# A minibinder against a DUF1795 domain-containing protein

The surface this binder covers, on a DUF1795 domain-containing protein from Aquirhabdus, is made of a helix, the strands beside it and a long loop. The binder is a helical chain of 75 residues.

Target sequence: MKTWKVAAGLLVAASLLSGCKSYEDQAVTISQISSPKASSDDWRSVSATKHAERFESPLGTIEFSQTPSLLKSIEQPKTAAAFSILRKQVERDFKASKCSLMSATDPDQLTINNHDFLHTTYRTRDVQNQRQRVEIYAAPINNMLVTIIVRIGDDADIYSYSDLQSFLAERVRAISKA

Starting binder: FNIKIFALLVQIYLAIDASKESKKKLRKKIKKDREEAKNSKDAGKFDKIKDFFEKIENMEPKEAQKLFEEFEDEI

A model of the two together, with the target as the first chain:
Amino acid sequence: MKTWKVAAGLLVAASLLSGCKSYEDQAVTISQISSPKASSDDWRSVSATKHAERFESPLGTIEFSQTPSLLKSIEQPKTAAAFSILRKQVERDFKASKCSLMSATDPDQLTINNHDFLHTTYRTRDVQNQRQRVEIYAAPINNMLVTIIVRIGDDADIYSYSDLQSFLAERVRAISKA
Amino acid sequence: FNIKIFALLVQIYLAIDASKESKKKLRKKIKKDREEAKNSKDAGKFDKIKDFFEKIENMEPKEAQKLFEEFEDEI
């Protein structure tokens, strides 16, 4: 148990350099062999702090964050503004990583474990011209802004994507109980 | 993508119309995050965030909001 926490700390340092480019090695390997696959049990915590946790699997990465509010609650207009900030920062990361943005959905609402998230899906291409899918989510939970950033290959099979959604629901449940 | 920069931007947005006590807490957090990041590739962005918050901390909310939108587009 103690050695796992140390290993997670080392992975955090490597993971902080990630963007579209950090998944190039994984995407190149996956695209050369078969469509990437992962079950909900394959999502492994590789770093954790009080306010952020990063998970990895053969599909890619999921990053959770919990931003404390200085106010008692986050009202809907403030959640939308925070989501706009999230979108801008993620889009800047695409440019910084030299990823091509191919499309972005209009923000919509998606319910995860009885919480209504603002949600947008990006489709991008990395510098190796491999298709990537980036999904961002934001919702107020327990007076914190909870955000989720999913970065996976755009060719993941439907069962792996269904398992991903189950994993998100379990993590949101865990966050809401804390 | 830098989660700490994102979190600071959200907290500055929320603090524009917040109490002096809340702004004082945020100023301390910005200084701490800047110090922790001084040897990172993002050190310059944390410097800009610190300078920006000091600039708008005592401004009227409408004016601070306008400057925040410009700052966000640049950072």

Every structure and binding effect described here is inferred by computation, not observed in an experiment. Each trial is compared with the reference, the best design up to that point.

## The N-terminus and second helix

Binder F1 lies against target L86, Q89, V90, D93 and I149, with its backbone hydrogen-bonded to D93. What does F1→I do? It is predicted to be harmful. Isoleucine keeps the hydrogen bond and still meets Q89 and I149, but no longer packs against L86 or V90. Its compact shape, branched close to the backbone, may fit poorly here.

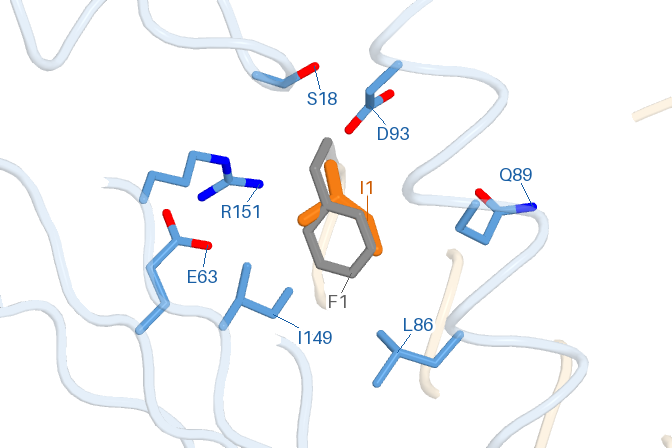
F1→I near target L86, Q89, D93 and I149, with the old side chain gray, the new one orange and target residues blue. These views use one predicted model apiece and draw its polar contacts as dashes; the description keeps to bonds found in a majority of the models.

Binder S22, in the second helix, touches L70 of the target loop. How does S22→D fare? The prediction is helpful, and this design becomes the reference. Aspartate rests on target L71 instead, and binder I3 picks up target A52. A negative charge may suit a loop that carries K72, though no salt bridge appears.

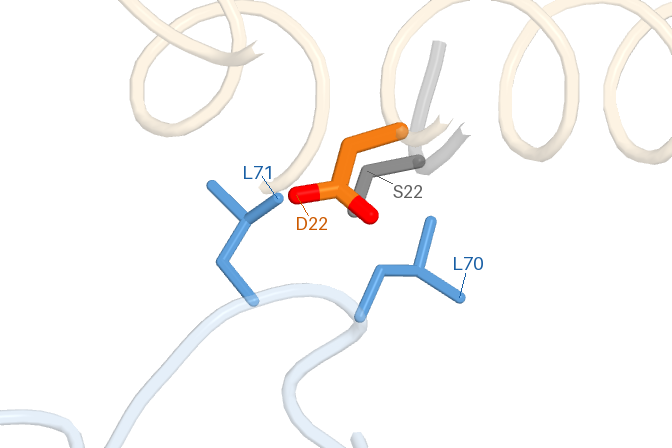
S22→D beside target L70 and L71.

## The first and fourth helices

Binder L9 packs against target I85 and Q89. Binder E72 touches I85, forms a salt bridge with K88 and bonds through its backbone to R92. What follows from L9→G + E72→Q? The pair is predicted to be very harmful. Both new residues only graze the target, and binder D73 also loses its salt bridge to K88. Glycine removes a hydrophobic side chain and tends to loosen helices, while glutamine removes a charge, so either or both could be responsible.

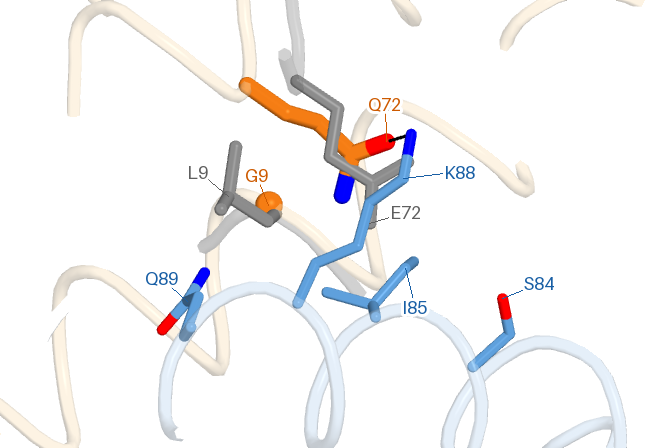
L9→G + E72→Q near target I85, K88 and Q89.

Binder A15 only brushes target L71. Does A15→G matter? It does: the substitution is predicted to be harmful. Glycine brushes L71 too, but binder Q11 loses its hydrogen bond to the backbone of target P68. A more flexible first helix is a plausible cause.

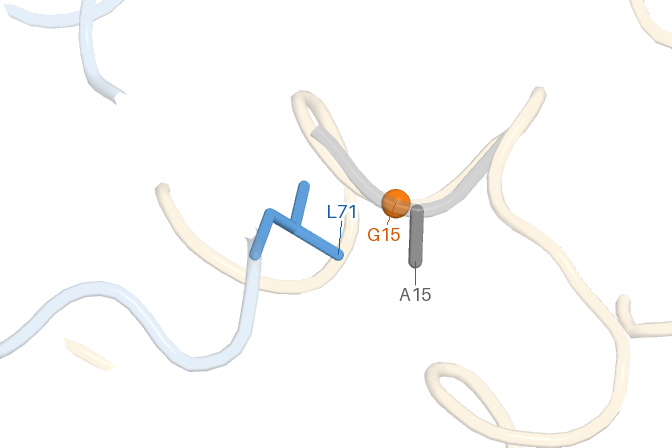
A15→G beside target L71.

Besides bonding to P68, binder Q11 lies on target T67 and L70. What about Q11→Y? This one is predicted to be helpful and joins S22→D in the reference. Tyrosine keeps the same partners and the hydrogen bond, though binder I3 leaves target A52. Its rigid ring may cover T67 and L70 better while still offering a hydrogen-bond donor.

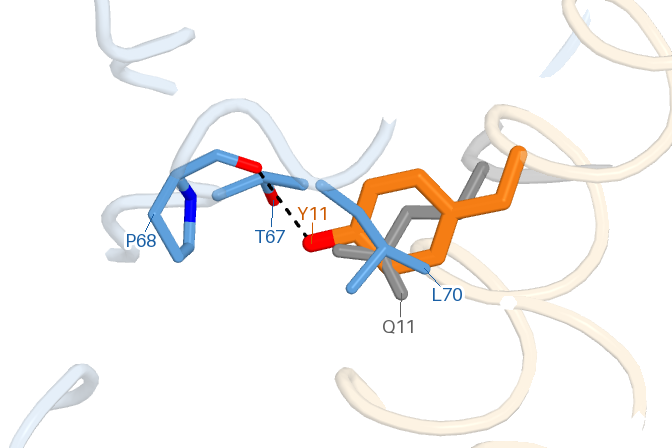
Q11→Y with target T67, P68 and L70.

## The N-terminus and the first helix

In this reference, binder F1 touches target L86, Q89 and I149 and bonds to D93. How does F1→L compare? It is predicted to be harmless, with no gain, so phenylalanine stays. Leucine loses L86 and keeps the same partners that isoleucine did, so contacts alone do not explain their different outcomes. Branching farther from the backbone may be easier to accommodate.

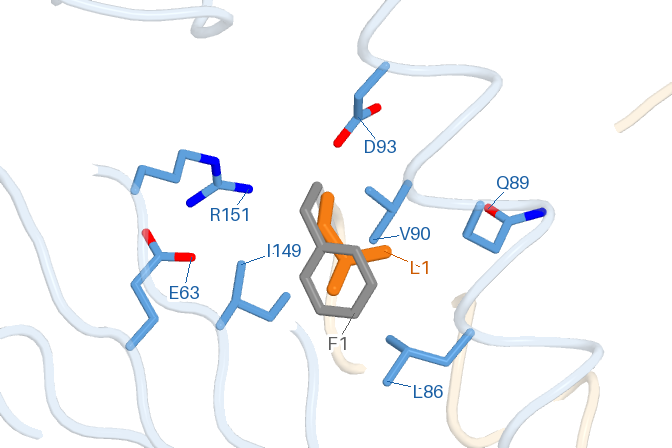
F1→L near target L86, Q89, D93 and I149.

Binder L14 rests on target I74 and K78. Does L14→M change anything? The predicted effect is neutral, and the reference stands. Methionine keeps I74 and trades K78 for P77, apparently exchanging one modest nonpolar contact for another.

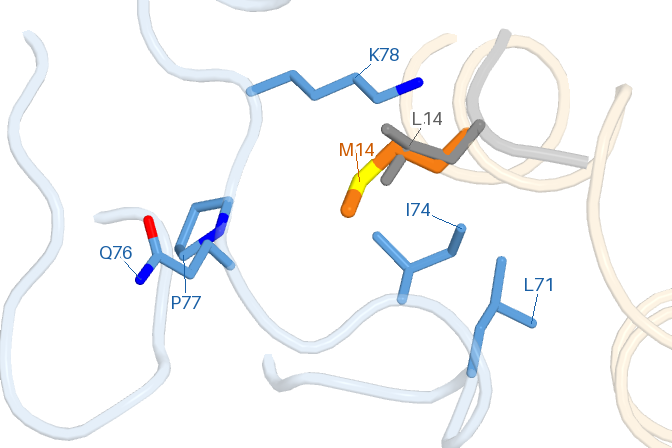
L14→M near target I74, P77 and K78.

Binder A7 hardly reaches target T67, while L14 still lies on I74 and K78. What happens with A7→R + L14→E? Together they are predicted to be helpful, and both enter the reference. Arginine packs against T67 and hydrogen-bonds to the backbones of target H51 and Q66. Glutamate keeps only I74. Elsewhere, binder D22 gains target K72 and binder K25 bonds to the backbone of target L70, while binder V10 loses target I85. Arginine's reach is an attractive explanation, but neither substitution is tested alone here.

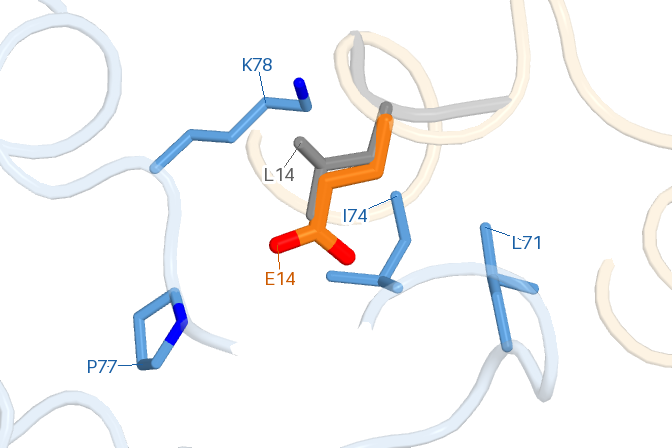
The L14→E substitution near target I74, P77 and K78.

## Along the target loop and helix

Binder L26 sits against target L70. What is the effect of L26→W? Tryptophan is predicted to be harmful. It touches both L70 and L71, and binder R7 gains a hydrogen bond to target T67. However, binder D22 loses its packing against target K72 and the hydrogen bonds it has in the reference to the K72 and S73 backbones. The bulky ring probably shifts the loop relative to the second helix.

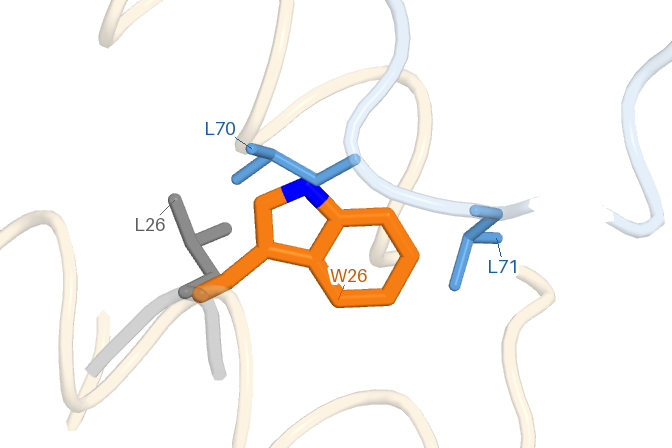
L26→W beside target L70 and L71.

Binder F1 now touches target V90 as well as L86, Q89 and I149. How does F1→L fare in this setting? Again it is predicted to be harmless, and it is not adopted. Leucine gives up L86 and V90 but holds Q89, I149 and the backbone bond to D93, suggesting that the ring's extra contacts are dispensable.

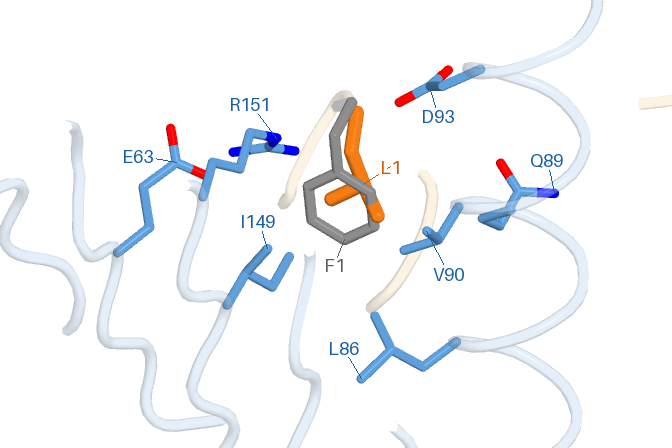
F1→L near target L86, Q89, V90, D93 and I149.

Binder E14 touches target I74. What comes of reversing its charge with E14→K? The predicted result is harmful. Lysine meets target P77 instead, and binder V10 and Y13 shift toward target I85, leaving A82 and K78 respectively. Binder D22 also loses its bond to the backbone of target K72. Since leucine, methionine and glutamate all seem acceptable here, a positive charge near target K78 may be the problem.

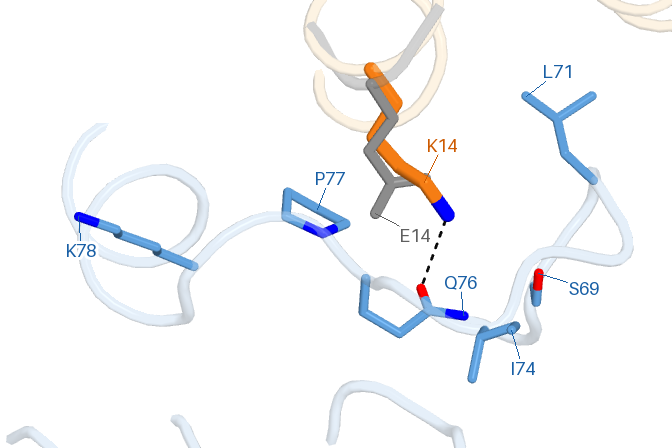
E14→K near target I74, P77 and K78.

Binder D22 packs against target L71 and K72 and hydrogen-bonds to K72 and S73. Binder E72 touches target I85 and pairs with K88. Where does D22→S + E72→L leave us? The combination is predicted to be harmless, and the reference is unchanged. Serine retains only L71, while leucine lies on I85 and K88 without a salt bridge. Binder K29 leaves target L70, and binder R7 gains a bond to target T67. Nonpolar packing by leucine might offset the lost polar contacts, but the two effects cannot be separated.

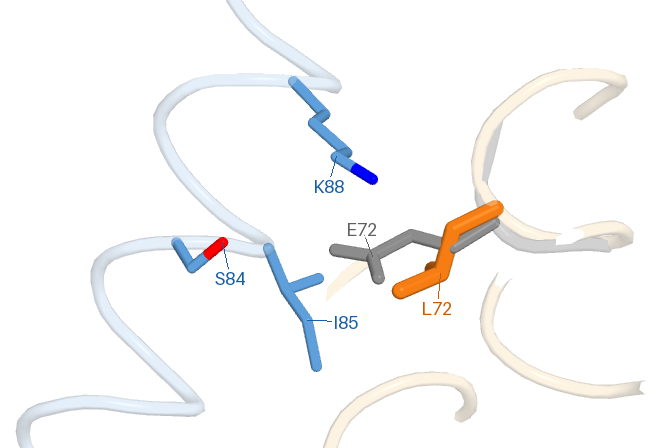
The E72→L substitution near target S84, I85 and K88.

Binder A18, in the loop after the first helix, grazes target L71 and S73. Does A18→T make a difference? Little is predicted to change, so alanine stays. Threonine reaches target I74 while binder D22 stops packing against target K72, perhaps an even trade.

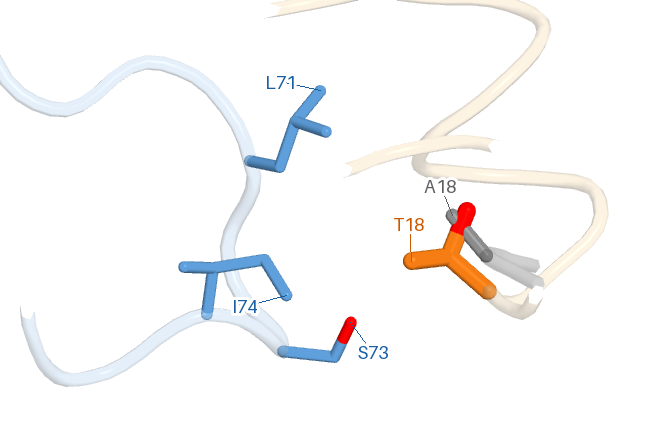
A18→T near target L71, S73 and I74.

Binder E72 still lies on target I85 and K88, salt-bridged to the latter. What does shortening it with E72→D do? This is predicted to be harmless, and it is not carried forward. Aspartate keeps I85 and the salt bridge, and its backbone bonds to target R92. Binder E69 also pairs with K88, while binder F1 loses target V90. Either acid seems able to serve this lysine.

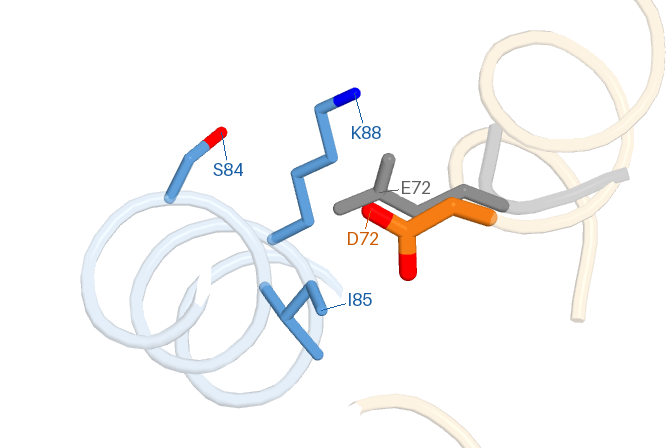
E72→D near target S84, I85 and K88.

Binder A15 and A18 both skim target L71, and A18 also skims S73. What about A15→S + A18→G? The prediction is neutral, leaving the reference in place. Both remain at the fringe of the interface, and binder D22 loses its packing against target K72. Glycine may be easier to tolerate in this loop than within the helix at position 15.

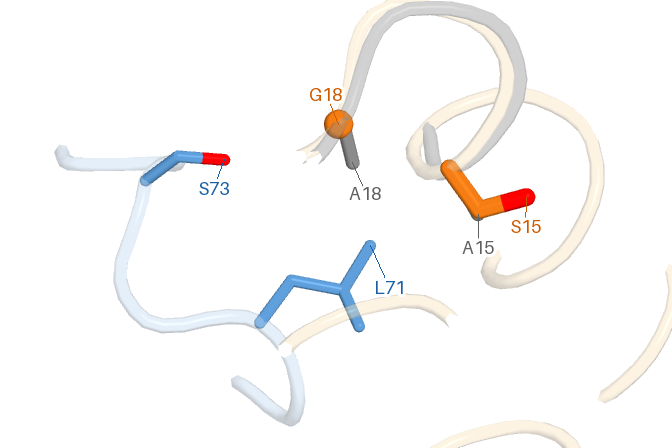
A15→S + A18→G near target L71 and S73.

Binder F1 still covers target L86, Q89, V90 and I149. What does adding a hydroxyl with F1→Y do? It is predicted to be harmless, and phenylalanine is retained. Tyrosine loses V90 but keeps the others and the backbone bond to target D93. The hydroxyl gains no evident partner.

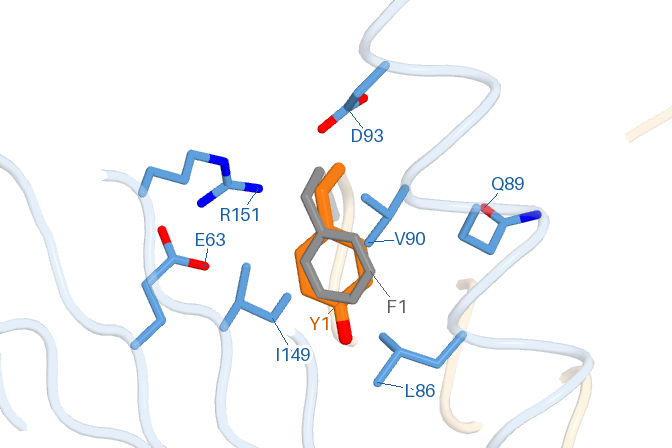
F1→Y near target L86, Q89, D93 and I149.

## The whole interface

The best design carries A7→R + Q11→Y + L14→E + S22→D. It is predicted to be far better than the start, with a confidently modelled interface.

Final binder: FNIKIFRLLVYIYEAIDASKEDKKKLRKKIKKDREEAKNSKDAGKFDKIKDFFEKIENMEPKEAQKLFEEFEDEI

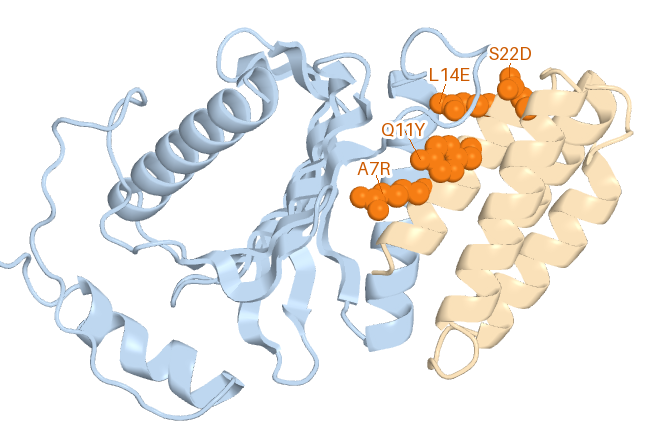
The final complex, with the target pale blue, the binder pale orange and side chains that differ from the start as orange spheres.

Against the target's helix and strands, the predictions favor a nonpolar face built from binder F1, F6, L9, V10, Y13 and F68, though only positions 1 and 9 are probed. Position 1 accepts phenylalanine, tyrosine or leucine. Acids at binder 72 and 73 pair with target K88, although leucine at 72 is tolerated alongside D22→S.

Around target T67 and the loop, they favor tyrosine at binder 11, aspartate at 22 and leucine over tryptophan at 26. They also favor arginine at 7, reaching the target backbone, in combination with glutamate at 14. Positions 15 and 18 accept some small alternatives to alanine.

The predictions disfavor isoleucine at binder 1, lysine at 14, glycine at 15, tryptophan at 26 and, most strongly, glycine at 9 combined with glutamine at 72.